Q: Which surface does this nanobody cover on its target, the hydrolase in the agr operon (ORF 5) of Campylobacter sputorum?

Target: MKKLRICIIQTDIIMGKSDKNYHNIVNKMQDAMNVKPDVIVLPETLNLGFFPKENLYNLADKNGEKSKEIFGEFAKKYSVNIVAGSVINLKNNKIYNTNYSFDRNGNVINEYDKIHLFTPSKEHNYFENGDKISYFYIDGIKCSCFICYDLRFPEIFRIAALNGVSIVFLPAQWPLSRKNHLQTLIKARAIENQIFICSSCACGGVYGGILSGHSMLVNPLGEELMSFDEKENIQSCDINLDEILATKEKMNILNDIKFKIYDSFLP

Starting nanobody: QVQLVESGGGLVQPRGSLRLSCAASGFPVSTSYMSWYRQAPGKEREMVSTIRGRSGSTNYSDSVKGRFTISRDNAKNTVYLHMNSLKPEDTAVYYCNAISPEGAPWGQGTQVTVSS

A: A largely helical patch, where Asp19, Glu65, Lys66, Glu69, Glu73 and Lys77 accompany His23, Val26, Ile70, Phe74 and Tyr78. Numbering is sequential along each chain, not by an antibody scheme. All structures and binding effects here are computed and would need confirming by experiment. Each candidate is built on the best design so far, the template.

Q: In the binder's CDR3, Pro101 rests on target Glu73, Phe74, Lys77 and Tyr78, and Glu102 pairs with Lys77. What would you anticipate from lysine in place of Pro101 and aspartate in place of Glu102?

A: A large predicted decline, with no reliable pose. Losing proline's compact ring may be responsible, but the substitutions aren't separated.

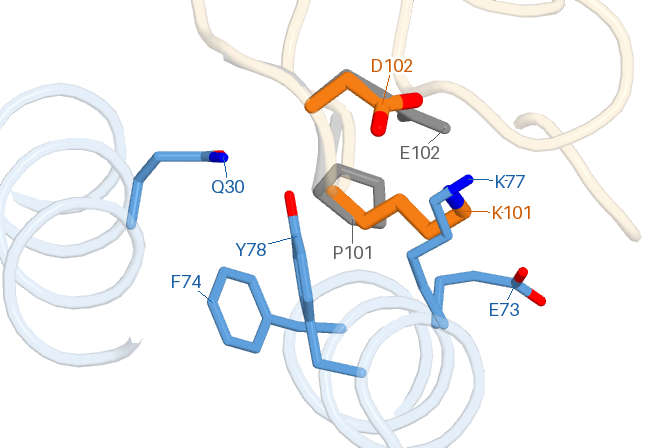
Lysine 101 and aspartate 102 overlaid on the template's pose near target Phe74 and Lys77, with old side chains gray, new ones orange and target residues blue. In every panel, a dashed line is a polar contact in that particular model; the text counts only contacts that most of the models share.

Q: Tyr33 in CDR1 lies against target Lys66, while Ser100 grazes Val26. Should tryptophan in place of Tyr33, with arginine in place of Ser100, be avoided?

A: Not necessarily; the prediction is neutral, and the template stays. Tryptophan spreads over target Glu65, Lys66 and Ile70, and arginine pairs with Glu73, without a net benefit.

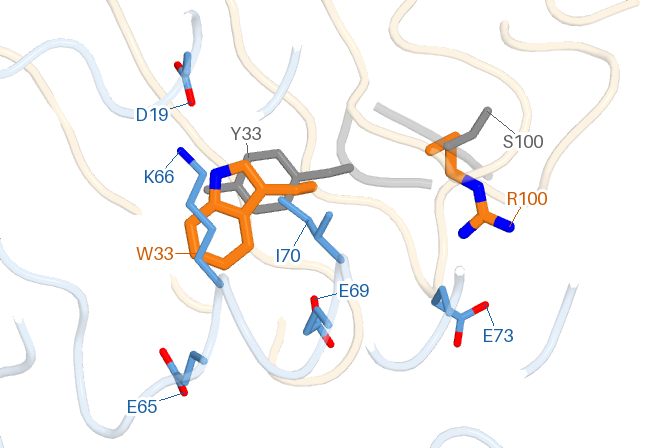
Tryptophan 33 and arginine 100 with target Lys66, Ile70 and Glu73.

Q: Consider arginine in place of Thr31, tryptophan in place of Tyr33 and glycine in place of Ser55. Thr31 skims target Glu73, Tyr33 meets Lys66, and Ser55 has no lasting contact. Is this a poorer binder?

A: No, it is predicted to be better and becomes the template. Tryptophan covers target Lys66 and Glu69, arginine only brushes Glu73, and glycine stays clear. The broader ring may help, though it gave no gain with its previous partner.

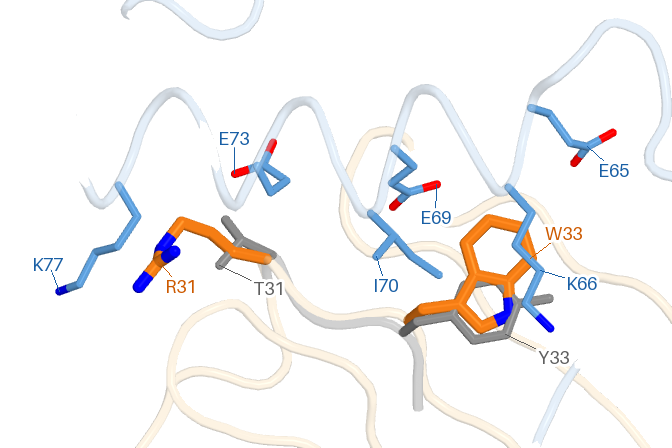
Tryptophan 33 and arginine 31 with target Lys66, Glu69 and Glu73.

Q: Arg52 in CDR2 forms salt bridges with target Glu65 and Glu69, and Gly103 sits lightly by Val26, Asn27 and Gln30. What do you expect from glycine in place of Arg52 and leucine in place of Gly103?

A: A predicted improvement, and both carry forward. Leucine lies against target His23, Val26 and Asn27, while binder Ser57 gains a hydrogen bond to Glu65. Added packing may outweigh the lost salt bridges, which are exposed to competition from water.

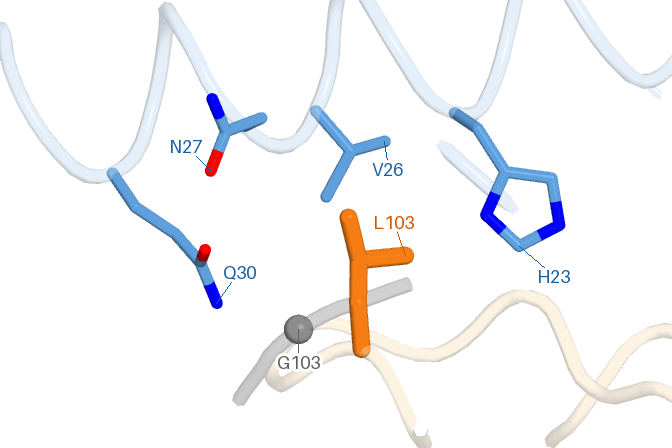
Leucine 103 with target His23, Val26 and Asn27.

Q: Pro101 now sits on target Glu73, Phe74 and Lys77, its backbone bonded to Gln30. Should asparagine in place of Pro101 be avoided?

A: Yes, predicted binding drops sharply and the pose becomes uncertain. This lone substitution suggests that proline's nonpolar ring, or its stiffening of the loop, matters here.

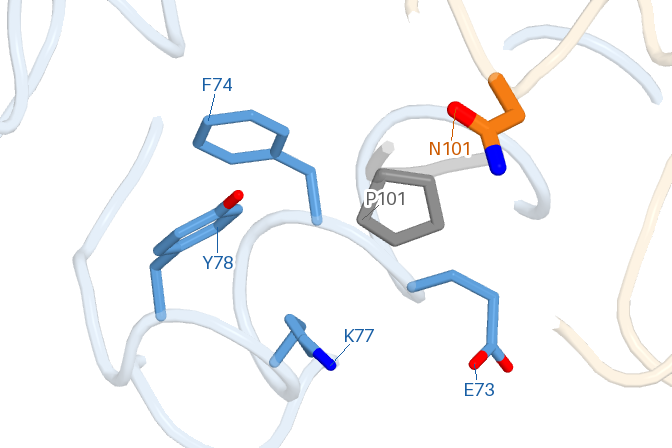
Asparagine 101 overlaid on the template's pose near target Glu73, Phe74 and Lys77.

Q: Arg54 pairs with target Glu73, Ile99 nestles among Asp19, Tyr22, His23 and Ile70, and Glu102 pairs with Lys77. Is the candidate with histidine in place of Arg54, lysine in place of Ile99 and tyrosine in place of Glu102 a poorer binder?

A: Yes, far poorer in the prediction, with no dependable placement. Burying lysine's charge could be costly, as could losing the salt bridges.

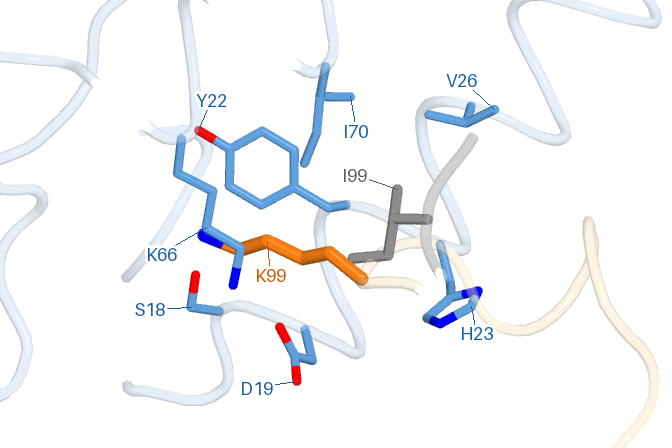
Lysine 99 overlaid on the template's pose near target Tyr22, His23 and Ile70.

Q: Arg31 now bridges to target Glu73, Ala98 hardly reaches His23, and Glu102 holds Lys77. What would follow from histidine in place of Arg31, histidine in place of Ala98 and threonine in place of Glu102?

A: A steep predicted decline, leaving the pose unresolved. Neither mostly neutral histidine nor threonine is likely to replace those charge pairs.

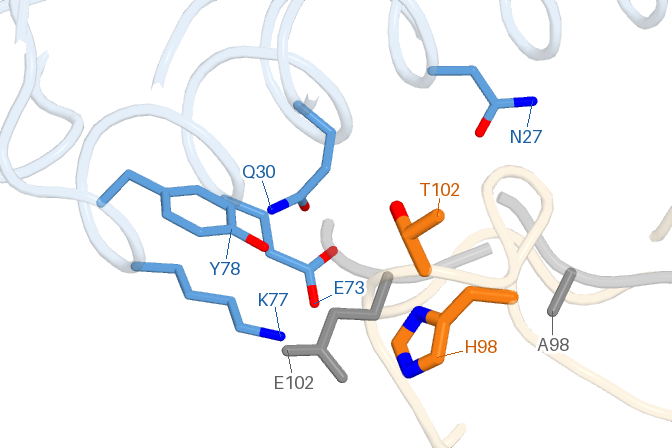
Threonine 102 and histidine 98 with target Gln30, Lys77 and Tyr78.

Q: Ser32's backbone bonds to target Glu69; Gly52 lies just beside Glu65 and Glu69, and Gly56 beside Glu65. Should we avoid arginine in place of Ser32, glutamate in place of Gly52 and glutamine in place of Gly56?

A: As a set, yes: modelled binding falls heavily, and no clear pose emerges. The new glutamate may be repelled by the target's glutamates.

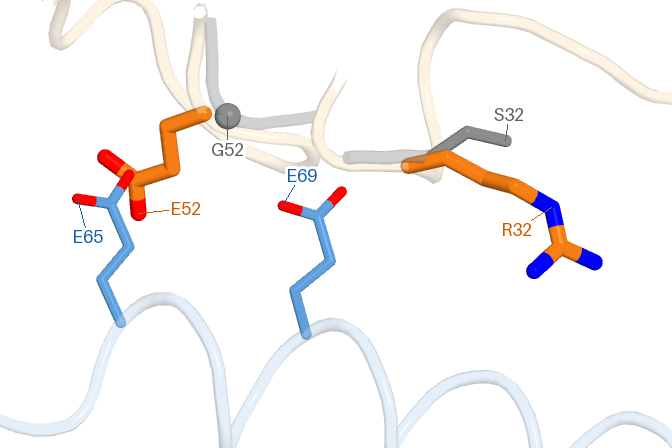
Glutamate 52 and arginine 32 overlaid on the template's pose near target Glu65 and Glu69.

Q: Ser57 bonds to target Glu65, Glu102 to Lys77, and Leu103 covers His23, Val26 and Asn27. Is binding poorer with histidine in place of Ser57, leucine in place of Glu102 and alanine in place of Leu103?

A: Yes, it is predicted to be much poorer, with no trustworthy pose. Leucine cannot pair with target Lys77, which is one possible cause.

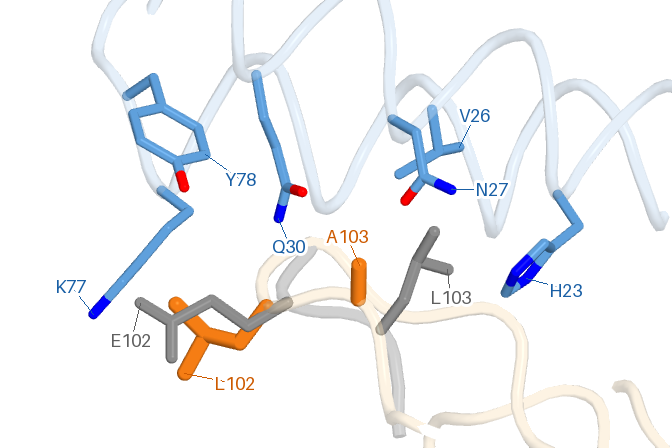
Alanine 103 and leucine 102 with target His23, Val26 and Lys77.

Q: Ser100 still only grazes target Val26. What would you anticipate from arginine in place of Ser100 alone?

A: A predicted decline, so serine stays. Arginine also just grazes Val26, while binder Arg54 loses its salt bridge to target Glu73 and Tyr37 slips off Asp19. Other contacts form, so the cause is unclear.

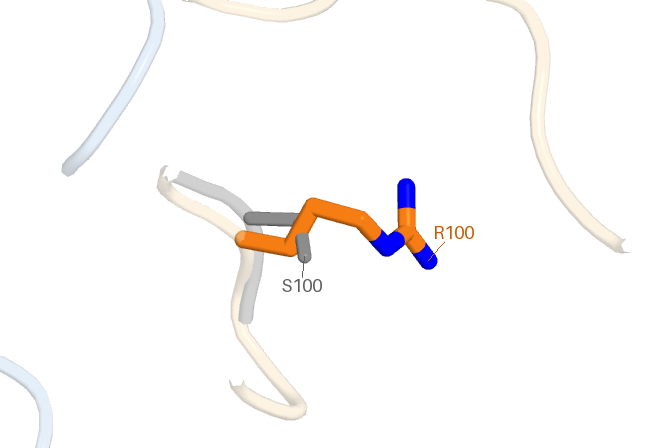
Arginine 100, with no target residue close enough to draw.

Q: Ser35 skims target Asp19, Gly53's backbone bonds to Glu69, and Pro101 rests on Glu73, Phe74 and Lys77. Should glycine in place of Ser35, alanine in place of Gly53 and glutamate in place of Pro101 be avoided?

A: Together, yes; the predicted loss is large and the placement unreliable. This fits a need for proline, though the other substitutions may contribute.

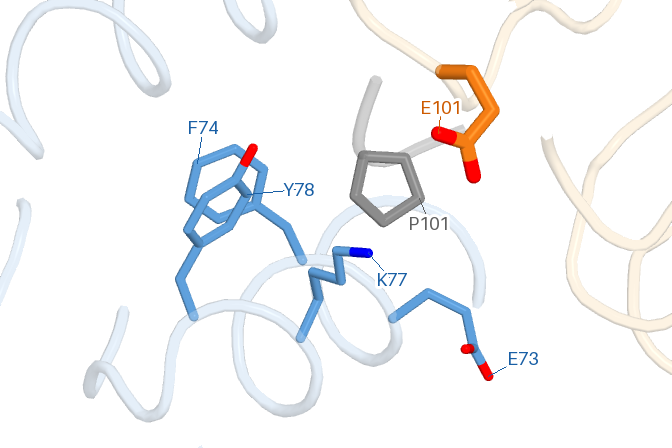
Glutamate 101 overlaid on the template's pose near target Glu73, Phe74 and Lys77.

Q: Ser32's backbone holds target Glu69, while Ile99 and Leu103 both press on His23 and its neighbours. Is the candidate with asparagine in place of Ser32, methionine in place of Ile99 and glutamine in place of Leu103 poorer?

A: Yes, much poorer by prediction, without a settled pose. Flexible methionine and polar glutamine may fit less snugly than the branched, nonpolar originals.

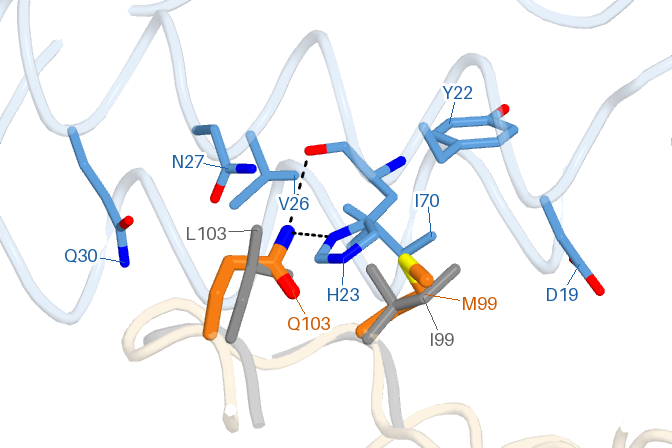
Methionine 99 and glutamine 103 with target Tyr22, His23 and Val26.

Q: Arg31 pairs with target Glu73, Trp33 covers Glu65, Lys66 and Ile70, and Ser57 bonds to Glu65. What do you expect from tyrosine in place of Arg31, leucine in place of Trp33 and arginine in place of Ser57?

A: A large predicted decline, with the pose in doubt. Giving up both a charge pair and a broad ring plausibly costs too much.

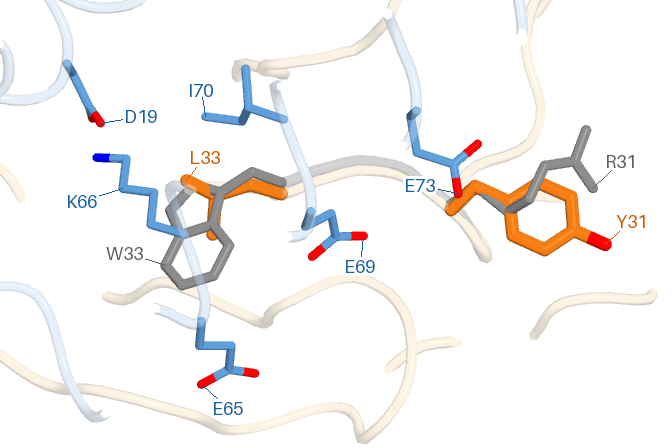
Leucine 33 and tyrosine 31 overlaid on the template's pose near target Lys66, Ile70 and Glu73.

Q: Ser32 bonds to target Glu69 through its backbone, Ser100 brushes Val26, and Leu103 covers His23, Val26 and Asn27. Should tyrosine in place of Ser32, arginine in place of Ser100 and glycine in place of Leu103 be avoided?

A: No, they boost predicted binding and form the new template. Tyrosine settles against target Glu73, and binder Trp33 gains a hydrogen bond to Glu69, while arginine and glycine make only glancing contact. Closer CDR1 packing may explain it; arginine alone was unfavorable, and leucine proves dispensable here.

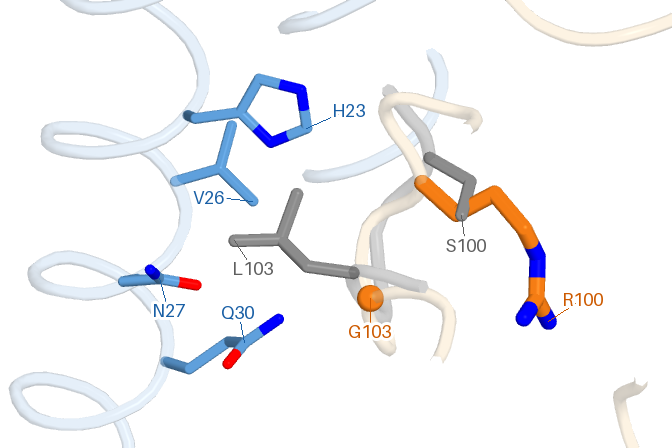
Glycine 103 and arginine 100 with target Val26 and Gln30.

Q: Trp33 now spans target Glu65, Lys66, Glu69 and Ile70, and Arg54 holds Glu69 and Glu73. Is binding poorer with leucine in place of Trp33 and valine in place of Arg54?

A: Yes, far poorer in the model. The binder moves elsewhere, with leucine on target Gln235 and Ser236 and valine on Ser227. The ring, the positive charge or both probably help anchor the original pose.

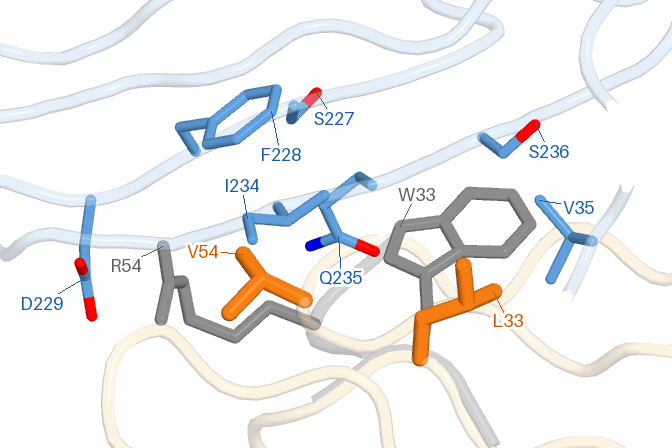
Leucine 33 and valine 54 near target Ser227, Gln235 and Ser236, with the template overlaid.

Q: Ser35, in CDR1, scarcely reaches target Asp19. What would you anticipate from leucine in place of Ser35?

A: A predicted improvement, which is kept. Leucine meets target His23, binder Tyr37 gains contact with Lys20 and His23, and binder Met47 with Lys20. The larger nonpolar side chain probably fills space beside the histidine ring and helps seat the framework.

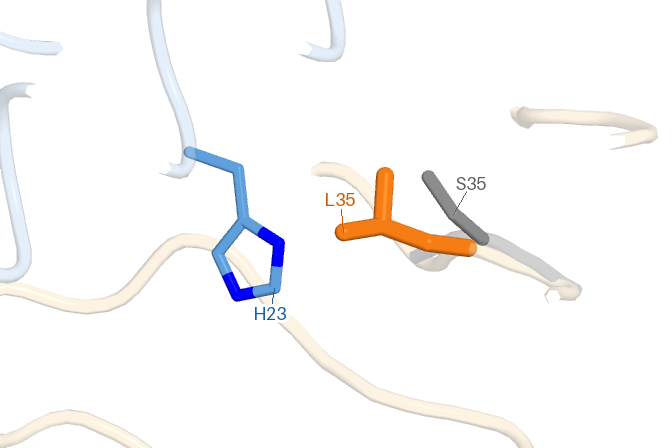
Leucine 35 beside target His23, with the template overlaid.

Q: Tyr32 hydrogen-bonds to target Glu73, Trp33 covers Lys66, Glu69 and Ile70, and Glu102 pairs with Lys77. Should isoleucine in place of Tyr32, serine in place of Trp33 and aspartate in place of Glu102 be avoided?

A: Yes, predicted binding drops greatly. Isoleucine makes no lasting contact, serine only skims target Asp19 and Lys66, and binder Arg31 loses Glu73. Aspartate keeps the Lys77 salt bridge and bonds to Tyr78, so the missing aromatic rings are the likelier cause.

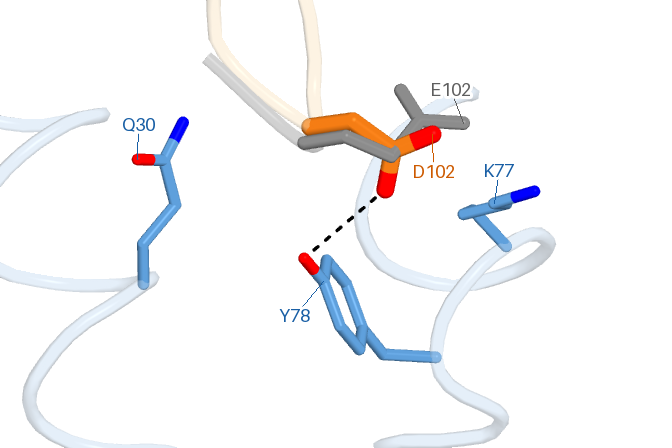
Aspartate 102 with target Lys77 and Tyr78.

Q: Which design comes out best?

A: The template that gained Leu35, predicted to bind far better than the start, with a confidently modelled interface. It also carries Arg31, Tyr32, Trp33, Gly52, Gly55 and Arg100.

Final nanobody: QVQLVESGGGLVQPRGSLRLSCAASGFPVSRYWMLWYRQAPGKEREMVSTIGGRGGSTNYSDSVKGRFTISRDNAKNTVYLHMNSLKPEDTAVYYCNAIRPEGAPWGQGTQVTVSS

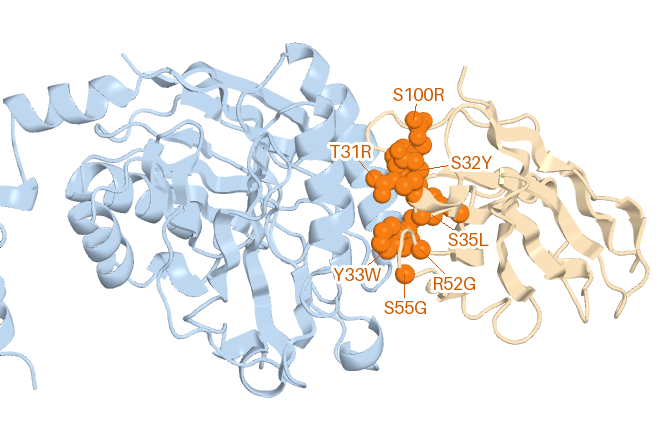
The final complex, with the target pale blue, the binder pale orange and side chains that differ from the start as orange spheres.

Q: What does this target want from a binder?

A: The predictions favor a broad aromatic at binder position 33 over target Lys66, Glu69 and Ile70, with Arg31 and Tyr32 offering a positive charge and a hydrogen bond to Glu73. Around target His23 they favor nonpolar packing from binder Leu35 and Ile99, supported by Tyr37, Asn97 and Trp106. In CDR3, they favor proline at 101 against target Phe74 and Tyr78, and an acid at 102 facing Lys77.

They disfavor replacing Pro101 with a polar or charged residue and, less certainly because the substitutions came in groups, shrinking Trp33, changing Ile99 or Arg54, removing the charge at 102, or placing an acid at 52 beside the target's glutamates.